Redesigning a minibinder against bacterial thioredoxin

Target, thioredoxin: MSVHETSDATFEQDTATGVALIDFWATWCGPCRMQSPVVEALDQEMGEQVGFHKLDVDANPNVAEQFQIMSIPTLMITKDGQVVDQLIGYHSKEQVAQLLKQYL

Starting binder: GNGLTEKEAIAKLDNMKEIAFKKNVFKSEESREAYYLIFSIFRKRFEKGDFDITEEDVLKLFKKRGIDTSDSMLAIKLILRLQDKARANN

Structure prediction before any mutation:
Amino acid sequence: MSVHETSDATFEQDTATGVALIDFWATWCGPCRMQSPVVEALDQEMGEQVGFHKLDVDANPNVAEQFQIMSIPTLMITKDGQVVDQLIGYHSKEQVAQLLKQYL
Amino acid sequence: GNGLTEKEAIAKLDNMKEIAFKKNVFKSEESREAYYLIFSIFRKRFEKGDFDITEEDVLKLFKKRGIDTSDSMLAIKLILRLQDKARANN
């Protein structure tokens, strides 16, 4: 399985309930290439408990603006539609997994 | 309401700068300098009522100064969106 895309149009619906993690990325972002495989691995391990999404900030600038995401990669964690955490820069699978478990 | 006044645009720009520096979104001192210069350039132009800076203009300026904008690119794009809202209001 792969991480599901979210968008300006679907973001609210995609994050309305439960714990979600959103990977903010763009094609011009070199370091995002290191973060993507981590998020994919987490989706395989925890996808039943956490909704894993990715958002292309070029195609979907409104969500990035709404949450004032000014650097990528950034991982944003929501619970029932509310932002509970943001991880700026690269984070390891272990770091992200440990943090996600705190919100489950 | 179709846009932002000049004063609203400047206030939002100042807030974006405050958030970026408070959150320490930078990977390096060079990146930090790039963010500072980006906010300064746009603020100066907005103060003059100039809301016609293009992404190309910014990238050319920083290339001439030898400053890497890769880490700050998203901030540039968000400021340009703020500029568009101000331009629509005049």
């Amino acid at each position: 399985m792969s991480v599901h895309e979210t968008s300006d149009a679907t973001f609210e619906q995609d994050t309305a309930t439960g714990v979600a993690l959103i990977d903010f990325w763009a094609t011009w972002c070199g370091p995002c290439r290191m973060q993507s495989p981590v998020v994919e691995a987490l989706d395989q391990e925890m996808g039943e408990q956490v909704g894993f999404h990715k958002l292309d900030v070029d195609a979907n600038p409104n969500v990035a603006e709404q949450f004032q995401i000014m650097s990528i990669p950034t991982l944003m964690i929501t619970k029932d539609g509310q932002v509970v955490d943001q991880l700026i820069g690269y984070h390891s699978k272990e770091q992200v997994a440990q943090l996600l478990k705190q919100y489950l | 309401g179709n846009g932002l006044t000049e004063k609203e645009a400047i206030a939002k720009l100042d807030n974006m700068k405050e958030i970026a520096f408070k959150k320490n979104v930078f990977k390096s001192e060079e990146s930090r300098e790039a963010y500072y210069l980006i906010f300064s350039i746009f603020r100066k132009r907005f103060e003059k009522g100039d809301f016609d800076i293009t992404e190309e203009d910014v990238l050319k300026l920083f290339k001439k100064r030898g400053i890497d904008t890769s880490d700050s690119m998203l901030a540039i794009k968000l400021i340009l969106r703020l500029q568009d809202k101000a331009r629509a209001n005049n």

Every structure and binding outcome here is a computed prediction, not a measurement.

1. Problem: Would changing the binder's K to I at position 23, K to M at 27 and L to I at 78 weaken binding? Solution: Yes, predicted binding is far weaker. Originally, binder K23 hydrogen-bonds to target Q86, which isoleucine's side chain cannot do, and binder L78 rests against target E65. This candidate cannot be placed reliably, and the start remains the incumbent.

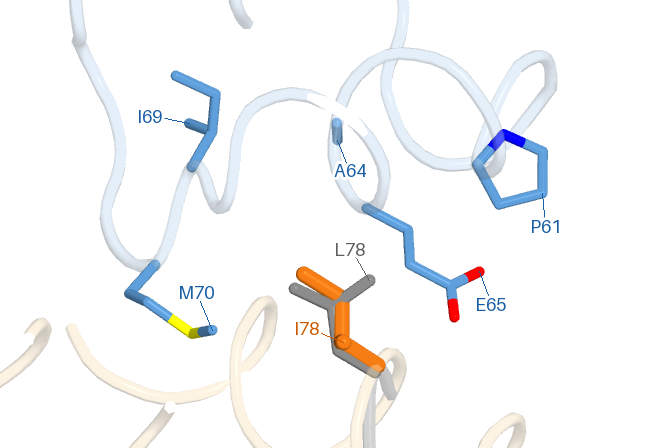
Binder L to I at 78 near target E65 and M70, with the old side chain gray, the new orange and target residues blue. Here and below, any dashes link polar atoms that lie close in one sampled model; the text goes by what most predictions agree on, which may be fewer bonds.

2. Problem: Do I to M at position 19, K to I at 23, F to L at 39 and D to Q at 71 sacrifice binding strength? Solution: Yes, much predicted strength is sacrificed. Binder I19 lies against target M70, which binder F39 and D71 only graze. The new contacts are uncertain, though losing binder K23's hydrogen bond may again matter.

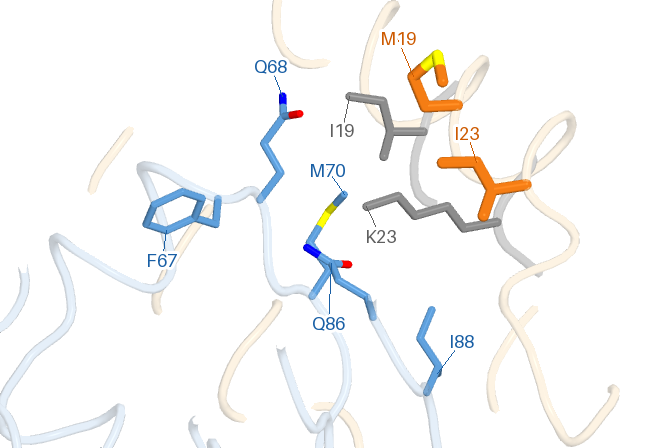
K to I at 23 and I to M at 19, overlaid on the incumbent's pose near target M70 and Q86.

3. Problem: Do K to L at position 27 and R to G at 81 cost any binding? Solution: Yes, predicted binding falls. Binder R81 forms a salt bridge with target E65. Glycine cannot, and may also loosen the helix, but there is no dependable pose to confirm this.

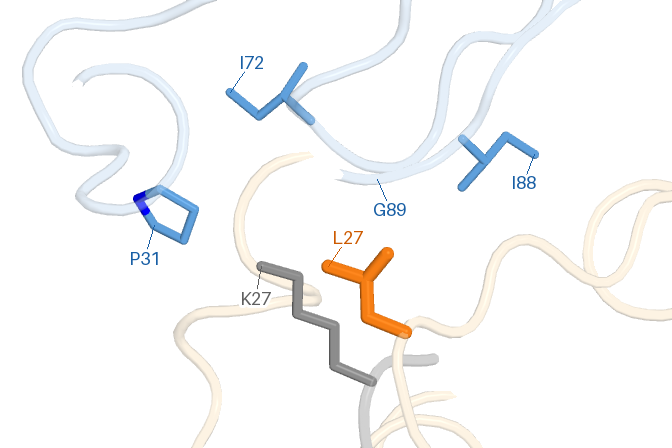
K to L at 27, near target P31 and I72.

4. Problem: Do K to Y at position 23, V to M at 25 and K to R at 85 improve, impair or maintain binding? Solution: They are expected to impair it. Binder K23 and V25 both meet target I88, where bulkier replacements might crowd, although their placement is unresolved.

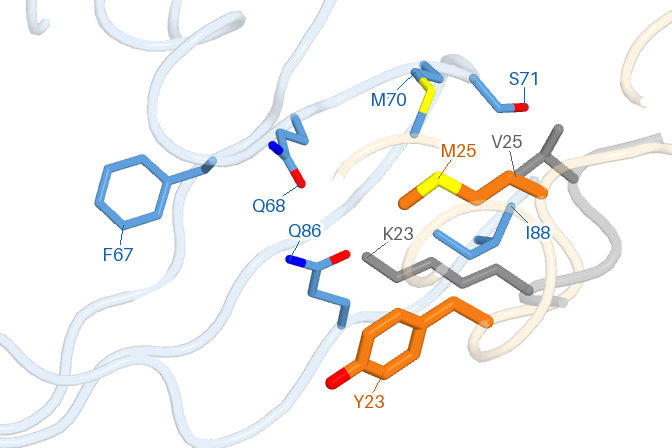
V to M at 25 and K to Y at 23, near target S71 and I88.

5. Problem: Is binding gained or reduced with K to R at position 77 and L to A at 78? Solution: Predicted binding is greatly reduced. Binder K77 lies on target W28 and pairs with target D58. Arginine keeps the charge but alters the shape, while alanine may lose binder L78's packing. No trustworthy pose separates these possibilities.

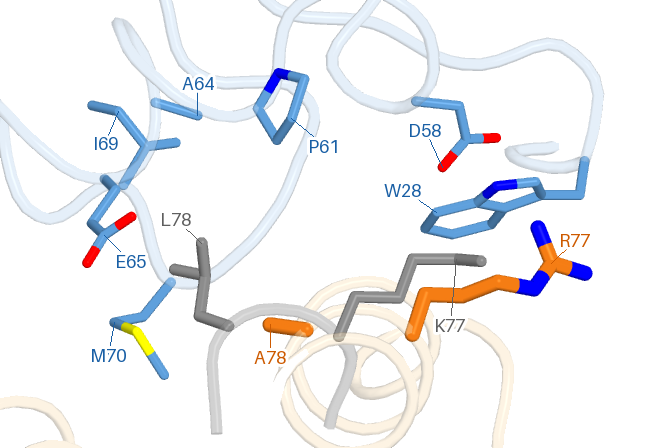
K to R at 77 and L to A at 78, near target W28, D58 and E65.

6. Problem: Would a candidate with I to L at position 19, K to W at 23 and L to Y at 74 bind less well than the incumbent? Solution: Yes, less well, as modelled. Binder L74 sits against target V57, I69 and M70. With the new arrangement uncertain, no single change can be blamed.

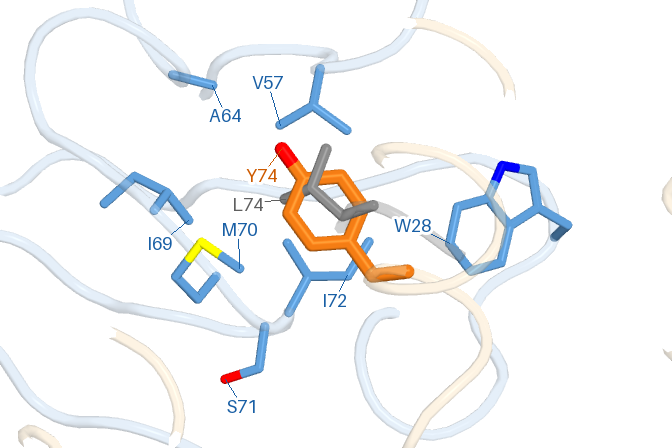
L to Y at 74, near target W28, V57 and I69.

7. Problem: Do L to A at position 74 and A to L at 75 sacrifice strength? Solution: No, predicted strength is roughly preserved. Binder A74 gives up target V57 and I69 while touching target M70 and S71. Binder L75 adds a backbone-to-backbone hydrogen bond with target M70, perhaps compensating. The incumbent stays.

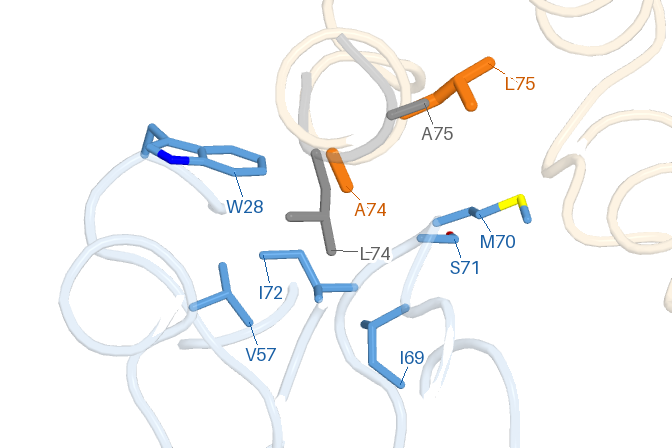
L to A at 74 and A to L at 75, near target M70 and S71.

8. Problem: Do M to V at position 16, I to N at 19, A to V at 75 and K to N at 77 cost anything? Solution: Yes, computed binding drops. Binder M16, I19 and A75 surround target M70, a greasy side chain that polar asparagine may suit poorly. The new contacts cannot be established.

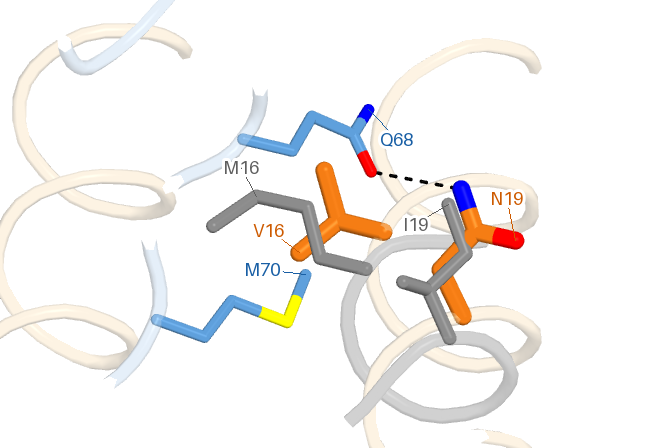
I to N at 19 and M to V at 16, near target Q68 and M70.

9. Problem: Do I to L at position 19 and K to L at 77 improve, impair or maintain binding? Solution: They impair predicted binding. Leucine cannot reproduce binder K77's salt bridge to target D58, a plausible cause, though the candidate's pose is unsettled.

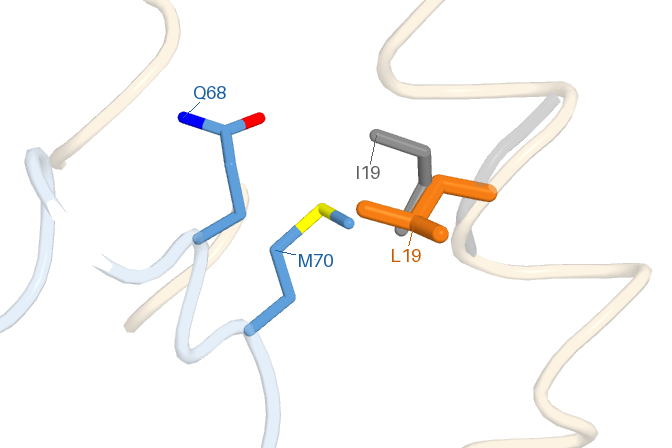
I to L at 19, near target Q68 and M70.

10. Problem: Is binding gained or reduced with M to F at position 16, I to Y at 19 and K to R at 77? Solution: Modelled binding is reduced. Two aromatic rings may overfill the space around target M70, but no reliable structure shows this.

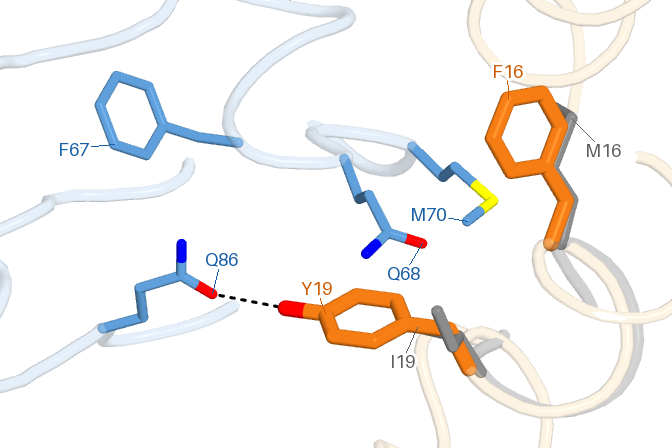
I to Y at 19 and M to F at 16, near target Q68 and M70.

11. Problem: Would M to V at position 16, V to F at 25 and R to E at 81 weaken binding? Solution: Yes, predicted binding is much weaker. The geometry is uncertain, but glutamate replacing binder R81 could repel its former partner, target E65.

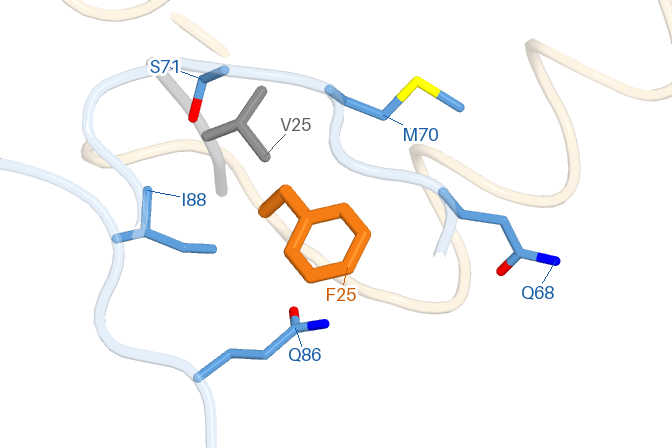
V to F at 25, near target S71 and I88.

12. Problem: Do N to R at position 15, L to Y at 74 and A to I at 75 sacrifice strength? Solution: No, predicted strength improves, and this becomes the incumbent. Binder Y74 keeps leucine's partners, adds target W28, S71 and I72, and hydrogen-bonds to target I69's backbone. Binder R15 and I75 only brush the target. The broad ring plausibly helps, but it is never tested alone, and candidate 6 suggests that the accompanying changes matter.

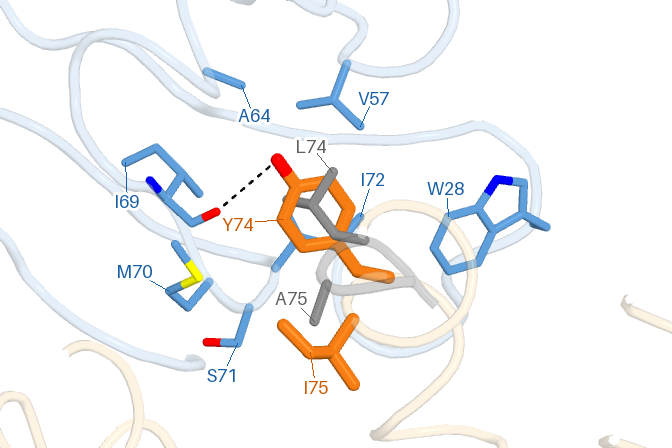
L to Y at 74 and A to I at 75, near target W28, I69 and M70.

13. Problem: Do M to L at position 16, D to S at 71, M to F at 73 and L to I at 78 cost anything? Solution: Yes, predicted binding declines. Binder S71 gains backbone hydrogen bonds with target S71 and I72, and binder F73 retains contact with target W28. However, binder A20's packing and Y35's hydrogen bond to target M70 disappear, as does binder V25's contact with target I88. These losses may outweigh the gains.

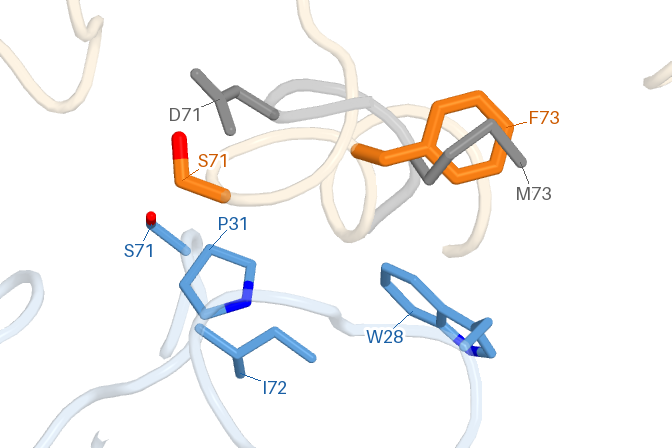
D to S at 71 and M to F at 73, near target W28, S71 and I72.

14. Problem: Do K to T at position 27, I to Y at 53, T to S at 54 and A to Y at 86 improve, impair or maintain binding? Solution: They improve predicted binding and are carried forward. None of the new residues steadily touches the target. Binder K23 gains a hydrogen bond to target F67's backbone, while those from binder positions 27 and 74 to target I72 and I69 vanish. The contacts do not clearly explain the gain.

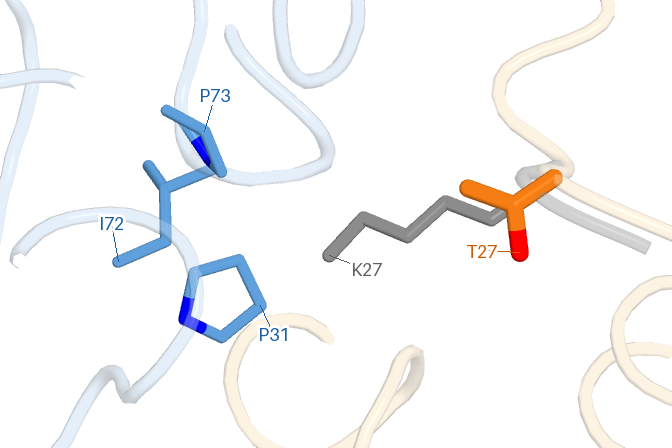
K to T at 27, near target P31, I72 and P73.

15. Problem: Is binding gained or reduced with M to Y at position 16 and A to G at 20? Solution: Computed binding is reduced. Binder Y16 presses on target M70, but binder G20 hardly reaches it, and binder Y35 loses its bond to that residue's backbone. Despite new polar contacts elsewhere, glycine may leave a gap or destabilize the helix.

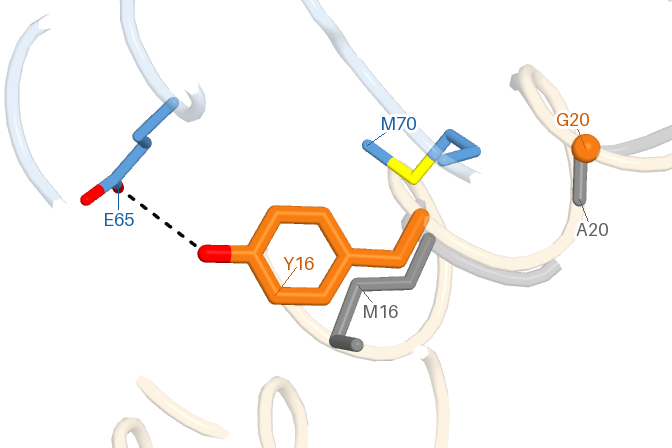
M to Y at 16 and A to G at 20, near target E65 and M70.

16. Problem: Would S to A at position 31 and R to L at 45 weaken binding? Solution: No, this candidate is predicted to bind better and becomes the incumbent. Neither position has a lasting target contact before or after, although binder V25 regains a backbone hydrogen bond to target S71. The effect may be indirect, perhaps through stabilizing the binder's second helix, where both changes sit.

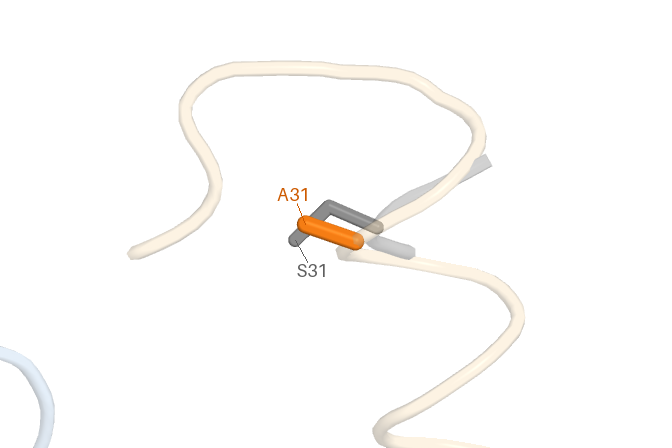
S to A at 31, with no target residue close enough to draw.

17. Problem: Do R to Q at position 15, V to A at 25, L to Q at 78 and R to K at 81 sacrifice strength? Solution: Yes, predicted strength is sacrificed. In the binder's loop, A25 keeps its backbone hydrogen bond but stops packing against target S71 and I88. The other three positions had only glancing contacts, so the smaller side chain at 25 is a plausible cause.

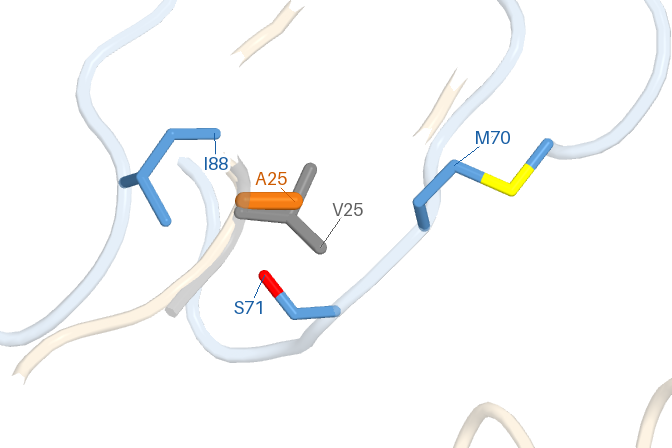
V to A at 25, near target M70, S71 and I88.

The best design is candidate 16, which also carries the changes from candidates 12 and 14 and is predicted to bind far better than the start.

Final binder: GNGLTEKEAIAKLDRMKEIAFKKNVFTSEEAREAYYLIFSIFRKLFEKGDFDYSEEDVLKLFKKRGIDTSDSMYIIKLILRLQDKYRANN

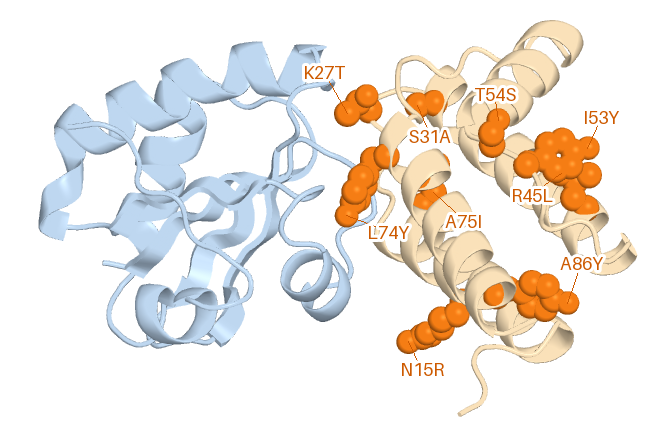
The final complex, with the target pale blue, the binder pale orange and side chains differing from the start as orange spheres.

Against this target, the predictions favor a hydrophobic cradle for target M70, built from binder M16, I19, A20 and V25, with binder Y35 hydrogen-bonding to that residue's backbone. They favor a long hydrogen-bond donor at binder position 23, where lysine reaches target Q86 and the backbones of target F67 and Q68. In that setting, tyrosine at binder position 74 spans target W28, V57 and I69 through I72, while the long side chains of binder M73 and K77 also cover target W28.

Because changes always come in groups, the cautions are inferences. The predictions disfavor aromatic residues at binder positions 16 and 19, asparagine at 19, glycine at 20, replacing lysine at 23 or 77, shrinking or enlarging valine at 25, and a negative charge at 81.